# Mutating a nanobody against a HEAT repeat protein

The starting design is a 113-residue nanobody that lies across the helices of a HEAT repeat protein from Actinomycetes.

Target: MADDPDARVRIAAFHALSCDRCKSDSCAPGPDRVLEPALHHLSSDPDPQVRLRAAELVGKFAHSDARAVAALKASHTKDPSPAVRKKAGWYAPGGTIYERTAPPAP

Starting nanobody: EVQLVESGGGVVQPGGSLRLSCVASRILSRYSSMAWYRQTPGNQRDWLATINYFGISFYADSVKGRFTVSRDNAKNTVYLQMNSLRPEDTALYYCRDTLRGYWGQGTLVTVSS

Structure prediction before any mutation:
């Protein structure tokens, strides 16, 4: 699913992984089942549309996982696609979505 | 099935350098990212660095500036250059194929005077 050669299938798999219906405690996949494929495809997928969707999913972990932060910063700076650089920037530290979604200070 | 073999570990004094290698048994997918992790006894494996197929790399804050990851796709090999080593870098070091989730057996790095 997430490693299918067809980019449209890969995008649909990320949508299914991020579905709110599956975020309940017994249905939700563990962090490595969601974050690990998203990190892989953000960093290495040849299709920029897949990388865009992966950035959104990785962004959900930007406040809790150091890999997510590092990947988003790298994509924001160095991804070959301007659209992916812009999207990753929104979710990286200092980005508008990152700041809007920051957890409350302890 | 891909097998990953790390090498280059050893004993080094603080401030020293080591270069680790990770050789894959088959041609890696062009979509694969390769990552380095390390583990001390009783702890989870800690992520250190990732390099993607495009050669873009990113690092955990604890090693940024000291460690450099690189890859040679023609040799199916990923490297980790470790400089300015500290005693807290003592660990078993693993490479990982992040597409398929494969792990190597690890190579031990000991930083001690």
């Amino acid at each position: 699913m997430a490693d299918d050669p067809d980019a449209r299938v890969r995008i649909a798999a990320f949508h299914a992984l991020s579905c709110d219906r599956c975020k309940s405690d017994s249905c939700a996949p563990g962090p490595d089942r969601v974050l690990e494929p998203a990190l892989h495809h953000l960093s290495s997928d040849p299709d920029p549309q897949v990388r865009l969707r992966a950035a959104e999913l990785v962004g959900k972990f930007a406040h809790s996982d150091a890999r997510a932060v590092a990947a988003l910063k790298a994509s924001h700076t160095k991804d070959p696609s301007p659209a992916v650089r812009k999207k990753a920037g929104w979710y990286a530290p200092g980005g508008t979505i990152y700041e809007r979604t920051a957890p409350p200070a302890p | 099935e891909v097998q990953l073999v790390e090498s280059g570990g050893g004993v080094v004094q603080p401030g020293g350098s080591l270069r680790l290698s990770c050789v894959a048994s088959r041609i890696l997918s062009r979509y694969s990212s390769m990552a380095w992790y390390r583990q001390t006894p009783g702890n989870q494996r800690d992520w250190l660095a990732t390099i993607n197929y495009f050669g873009i790399s990113f690092y955990a804050d604890s090693v940024k500036g000291r460690f450099t990851v690189s890859r040679d796709n023609a040799k199916n090999t990923v490297y980790l250059q470790m400089n300015s080593l500290r005693p807290e870098d003592t660990a078993l070091y693993y490479c990982r194929d992040t597409l398929r989730g494969y792990w190597g057996q690890g190579t031990l790095v000991t930083v001690s005077s």

All structures and binding effects here come from computation, not experiment. Residues are numbered sequentially along each chain, not by an antibody scheme.

The nanobody's CDR1 meets target His40, Ser43, Ser44 and Pro46. CDR2 reaches from those serines across Ala70, Ala71 and Ala74 to Lys78, while CDR3 contacts Glu36 and His40. From the framework, Tyr37 hydrogen-bonds to target Arg67, and Trp47 rests against Arg67 and Ala70.

Each variant is built on the best design so far and compared with it.

## Y31F + S33N + N52A + T98S

Binder Tyr31 touches target His40 and Pro46, Ser33 hydrogen-bonds to Ser43 and Ser44, and Asn52 bonds to the Ser43 backbone. Binder Thr98 grazes Glu36 and His40.

This variant is a keeper, predicted to bind better, and all four mutations carry forward. Phe31 adds packing on His40. Asn33 hydrogen-bonds to His40, Ser44 and the backbone of target Leu39, while Ala52 simply rests on Ser43 and Ser98 remains peripheral. The longer reach of Asn33 may help, but no mutation is tested alone.

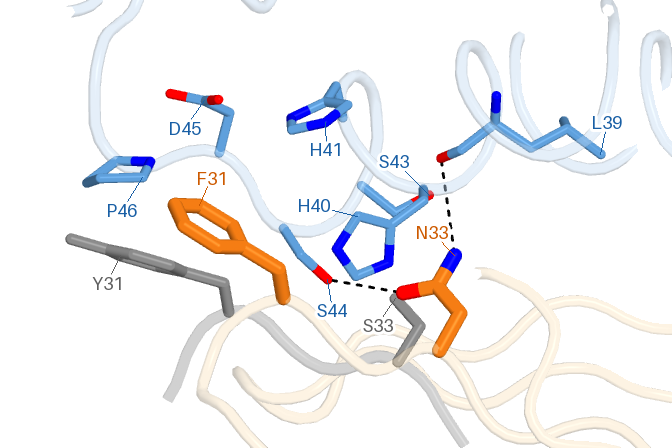
Y31F and S33N near target Leu39, His40, Ser44 and Pro46, with old side chains gray, new ones orange and target residues blue. The close-ups each come from a single predicted structure, whose polar contacts are dashed; the text counts only contacts that most of the models share.

## F31Q + N33Q + F58I

Binder Phe31 and Asn33 share target His40, and Phe58 covers Ala70, Ala71 and Ala74.

The predicted call is worse binding. No reliable pose emerges, so there are no new contacts to read. Glutamine may overshoot the partners of Asn33, or isoleucine may cover the alanines poorly.

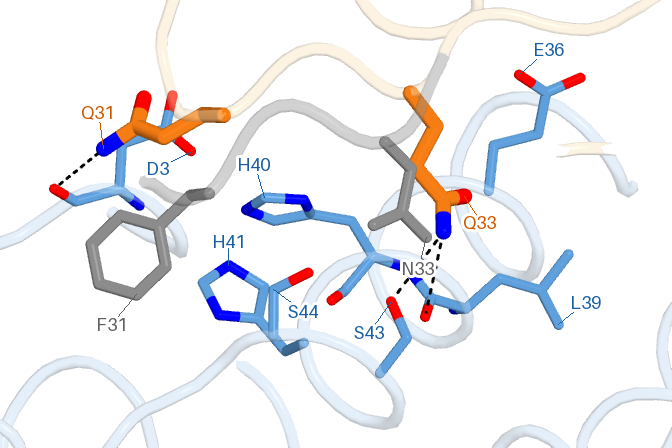
N33Q and F31Q near target Leu39, His40, Ser43 and Ser44.

## F31P + N33E + A52N

Binder Phe31 lies against target His40 and Pro46, Asn33 bonds to Leu39, His40 and Ser44, and Ala52 touches Ser43.

Bottom line: much poorer predicted binding, with no dependable pose. Proline could distort CDR1, and glutamate lacks the amide that lets asparagine donate a hydrogen bond to a backbone carbonyl.

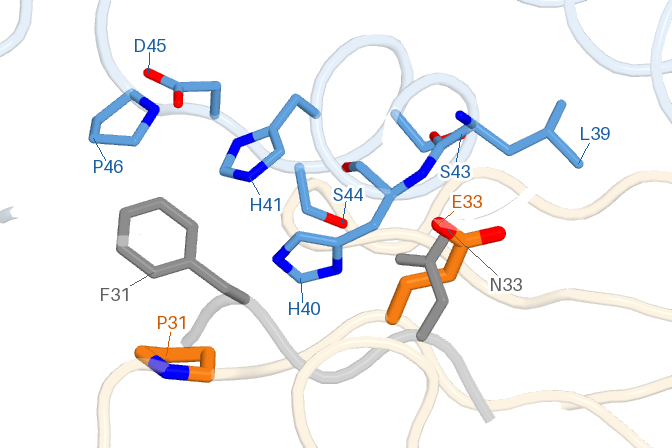
N33E and F31P near target Leu39, His40, Ser44 and Pro46.

## F31R + L99I

Binder Phe31 and Leu99 both press on target His40, with Phe31 also reaching Pro46.

This pair is predicted to help binding, and both mutations stay. Arg31 keeps the backbone hydrogen bond to His40 but loses the ring's packing. Ile99 still touches His40, and binder Asn33 gains a bond to Ser43. These contacts don't clearly explain the gain, though they suggest position 31 needs no ring.

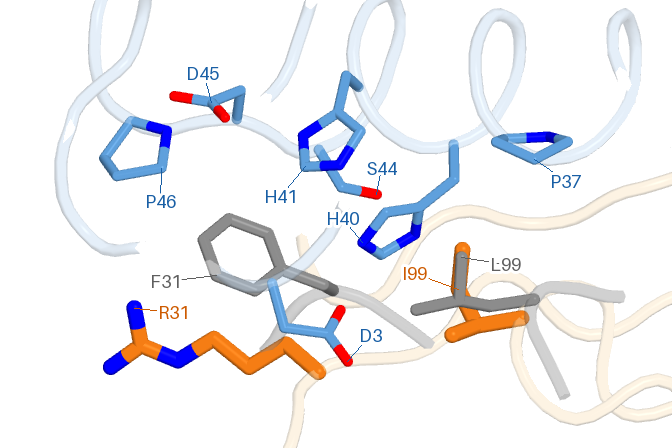
F31R and L99I near target His40, Ser44 and Pro46.

## R31Y + N33S + F58Y + S98T

Binder Arg31 bonds to target His40 through its backbone, and Asn33 bonds to His40, Ser43 and Ser44. Binder Phe58 covers Leu39, Ala70 and Ala71, while Ser98 skims Glu36.

This variant is one to drop, as it is expected to bind worse. Tyr31 restores packing on His40 and Pro46, and Thr98 stays marginal. Ser33 holds His40 but neither target serine, and Tyr58 loses Leu39. Either loss could contribute.

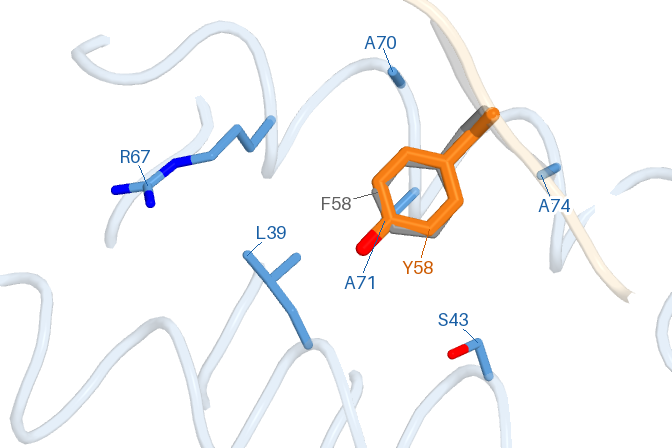
F58Y near target Leu39, Ala70, Ala71 and Ala74.

## A52G

Binder Ala52 sits against target Ser43.

The call is better predicted binding, and Gly52 carries forward. Glycine only brushes Ser43 and Ser44, but nearby binder Phe54 now reaches target Pro46. Removing the methyl group may let CDR2 settle more comfortably. The gain comes even though binder Asn33 loses its bond to Ser43 and Arg96 loses a salt bridge to target Asp32.

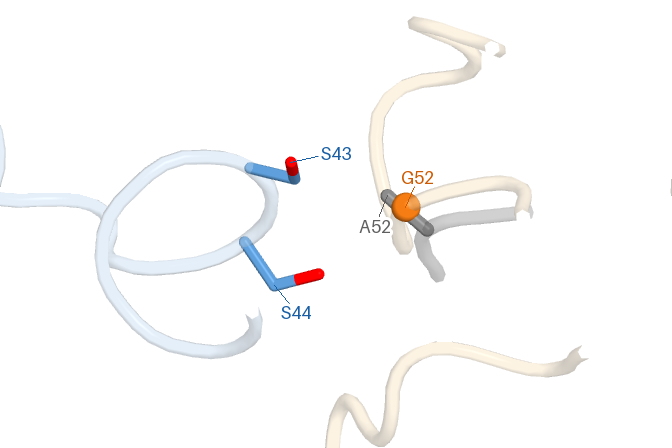
A52G beside target Ser43 and Ser44.

## G52Q + R96H

Binder Gly52 lies near target Ser43 and Ser44, and Arg96 forms a salt bridge with Glu36.

The bottom line is far poorer computed binding, and the pose becomes uncertain. Glutamine may crowd the serines, while histidine, shorter than arginine and mostly uncharged, is unlikely to sustain the salt bridge.

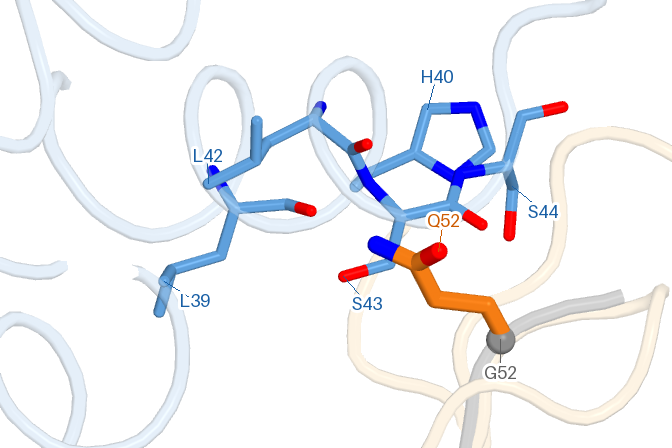
G52Q laid onto the earlier design's pose, near target His40, Ser43 and Ser44.

## N33S + S98T

Binder Asn33 contacts target His40, Ser44 and the Leu39 backbone. Binder Ser98 hardly reaches Glu36.

This pair leaves predicted binding about the same and is not kept. Ser33 gives up Leu39 but hydrogen-bonds to His40, Ser43 and Ser44, and Thr98 packs on Glu36. One small polar network seems able to replace another, so these two mutations alone probably don't explain the loss with R31Y + N33S + F58Y + S98T.

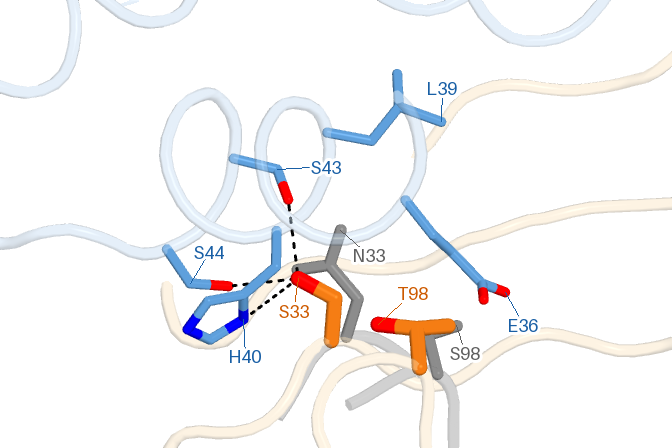
N33S and S98T near target Glu36, His40, Ser43 and Ser44.

## F54L + F58L

Binder Phe54 covers target Ser44 and Pro46. Binder Phe58 spans Leu39, Ala70, Ala71 and Ala74.

Drop this variant: it is predicted to bind far worse and finds no convincing pose. Leucine is still hydrophobic, so a broad, flat ring probably matters at one or both sites.

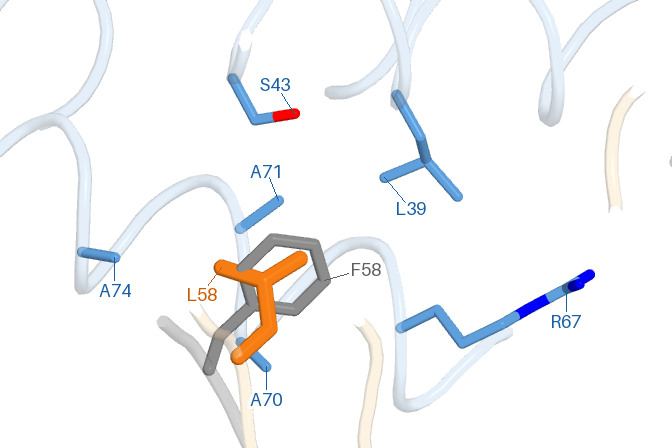
F58L near target Leu39, Ala70, Ala71 and Ala74.

## R31M + N33Y

The backbone of binder Arg31 bonds to target His40 and Ser44, while Asn33 bonds to Leu39 and Ser44.

The predicted call is much worse binding. Met31 makes no lasting contact. Tyr33 packs on Leu39 and His40 and bonds to target Glu36, but both of the asparagine's hydrogen bonds are gone. Its bulk may push CDR1 away from the helix.

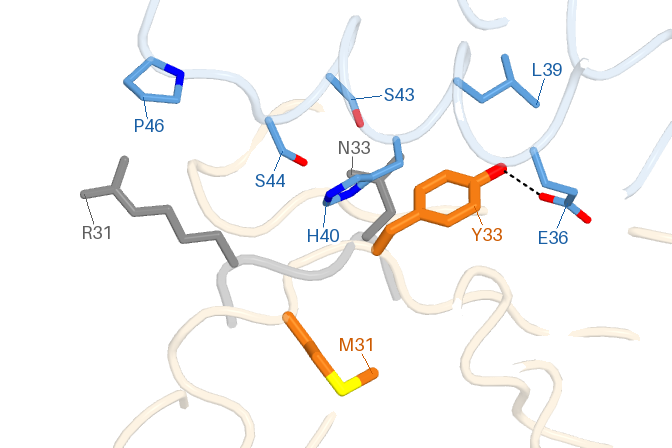
N33Y and R31M near target Glu36, Leu39, His40 and Ser44.

## R31G + N33S + G52N + F54N

Binder Arg31 and Asn33 hold the target around His40 and Ser44, Gly52 skims the two serines, and Phe54 covers Ser44 and Pro46.

Bottom line: far weaker modelled binding. Gly31 keeps the His40 bond and Asn52 bonds to both serines, but Ser33 and Asn54 scarcely touch the target. Binder Tyr53 also loses its bond to Ser44, and Ile56 loses Lys78. The new hydrogen bonds apparently cannot repay those losses.

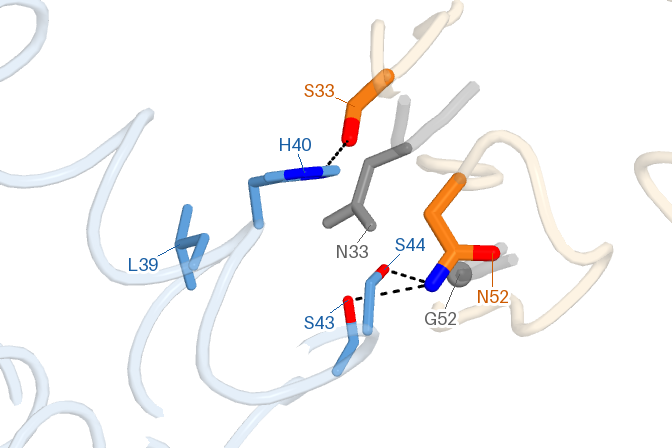
N33S and G52N near target His40, Ser43 and Ser44.

## I56M + F58Y + I99T

Binder Ile56 touches target Ala74 and Lys78, Phe58 covers Leu39 and the three alanines, and Ile99 rests on His40.

These mutations are expected to help binding, and all three carry forward. Met56 extends the packing to target Ser75 and Asp79, and Thr99 adds a hydrogen bond to His40. Tyr58 keeps the alanines but loses Leu39. Since F58Y also appeared in a weaker variant, methionine's reach and threonine's hydroxyl are the likelier contributors, though neither is isolated.

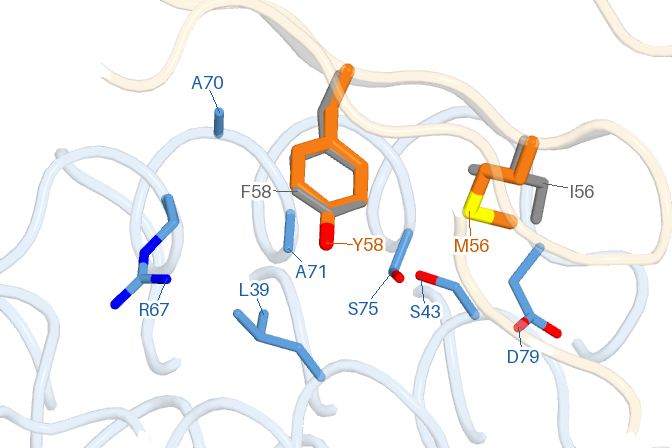
F58Y and I56M near target Ala70, Ala71, Ser75 and Asp79.

## Y58I + S98T

Binder Tyr58 lies across target Ala70, Ala71 and Ala74, and Ser98 is at the fringe of Glu36.

This variant is a drop, computed to bind far worse, with no trustworthy pose. S98T was tolerated alongside N33S, so suspicion falls on Ile58. Alanines leave a shallow surface that a ring should cover better than a branched chain.

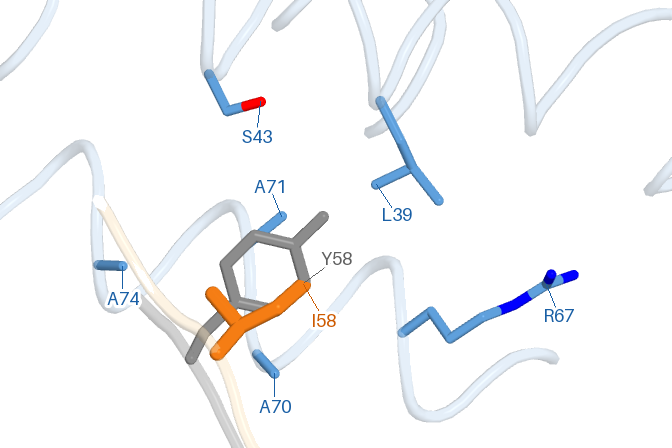
Y58I near target Ala70, Ala71 and Ala74.

## Y58P

Binder Tyr58, over the same three target alanines, now changes alone.

The call is far worse predicted binding. Pro58 touches Ala70 and Ala71 but not Ala74, and the nanobody shifts. Binder Asn33 loses its bonds to Leu39 and Ser44, and Trp47 loses target Ala66. The ring seems to help seat the whole interface, although proline may also disturb the backbone.

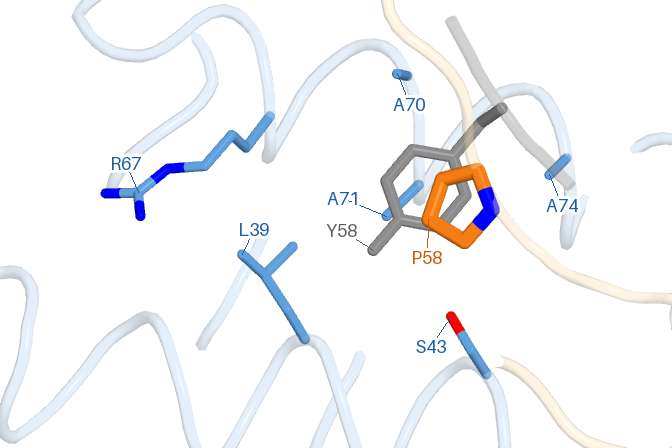
Y58P near target Ala70, Ala71 and Ala74.

## Y53T + R96N

Binder Tyr53 packs on target Ser44 and bonds to it through the backbone. Binder Arg96 pairs with Glu36.

The bottom line is poorer predicted binding. Thr53 keeps those contacts and adds a hydrogen bond to Ser44, but Asn96 has no stable partner, and binder Tyr58 slips off Ala74. The missing salt bridge is the likeliest cause.

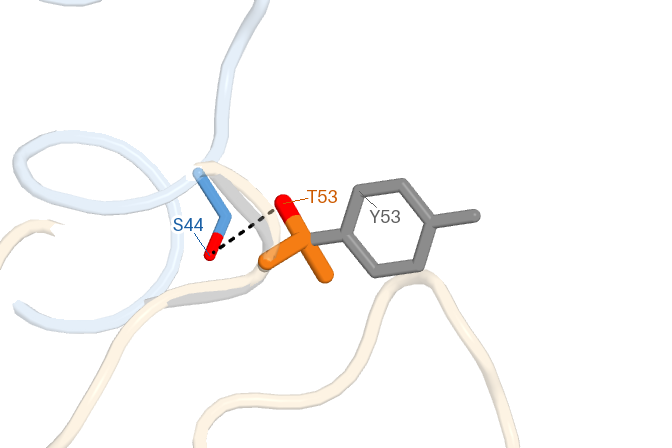
Y53T beside target Ser44.

## R31H + Y58S + R96H

Binder Arg31 now only grazes target His40, Ser44 and Pro46. Tyr58 covers the alanines, and Arg96 holds Glu36.

This combination is predicted to hurt binding badly, leaving no credible pose. Losing both the ring and the salt bridge is a plausible explanation, in line with the earlier variants.

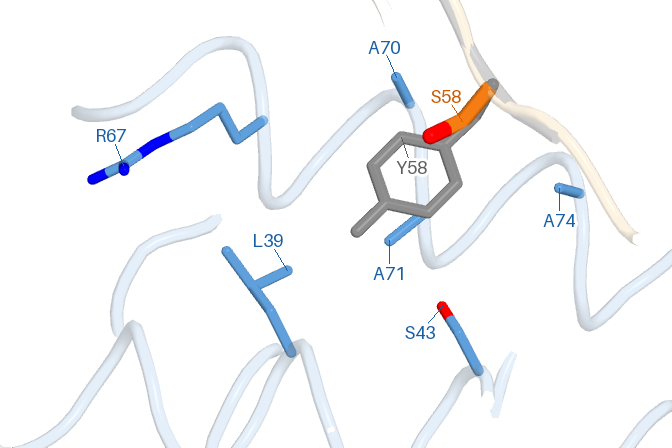
Y58S near target Ala70, Ala71 and Ala74.

## What this target wants from a binder

The best design overall is the I56M + F58Y + I99T variant. Relative to the start it carries Y31R + S33N + N52G + I56M + F58Y + T98S + L99T, and it is predicted to bind far better, with a confidently modelled interface.

Final nanobody: EVQLVESGGGVVQPGGSLRLSCVASRILSRRSNMAWYRQTPGNQRDWLATIGYFGMSYYADSVKGRFTVSRDNAKNTVYLQMNSLRPEDTALYYCRDSTRGYWGQGTLVTVSS

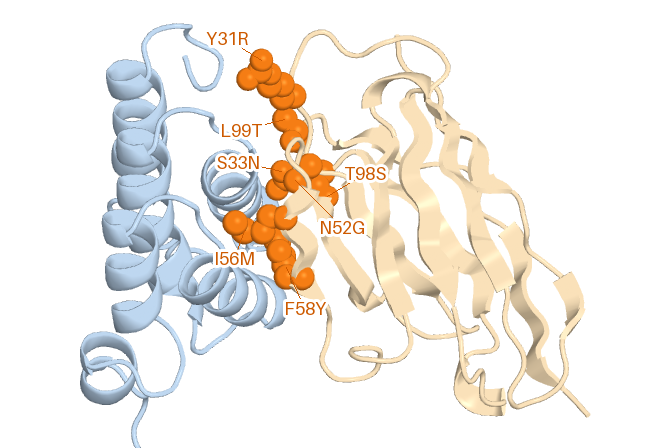
The final complex, with the target pale blue, the binder pale orange and side chains that differ from the start as orange spheres.

The predictions favor an aromatic ring at binder position 58, phenylalanine or tyrosine, over target Ala70, Ala71 and Ala74. They also favor Arg96 opposite target Glu36. Every variant that gives up either feature fares worse, though most carry other mutations too.

Around target Leu39, His40 and Ser44, compact hydrogen-bonding side chains are preferred: asparagine or sometimes serine at binder position 33, and threonine at 99. Glycine at binder position 52 leaves room beside target Ser43. Binder Phe54 covers Ser44 and Pro46, and the long, flexible Met56 reaches from Ala74 to Asp79. Framework Tyr37 and Trp47, never mutated here, hold the region around target Arg67, while binder positions 31 and 98 appear more forgiving.

The modelled results argue against long or bulky side chains at binder positions 33 and 52, non-aromatic residues at 54 and 58, and any loss of the positive charge at 96.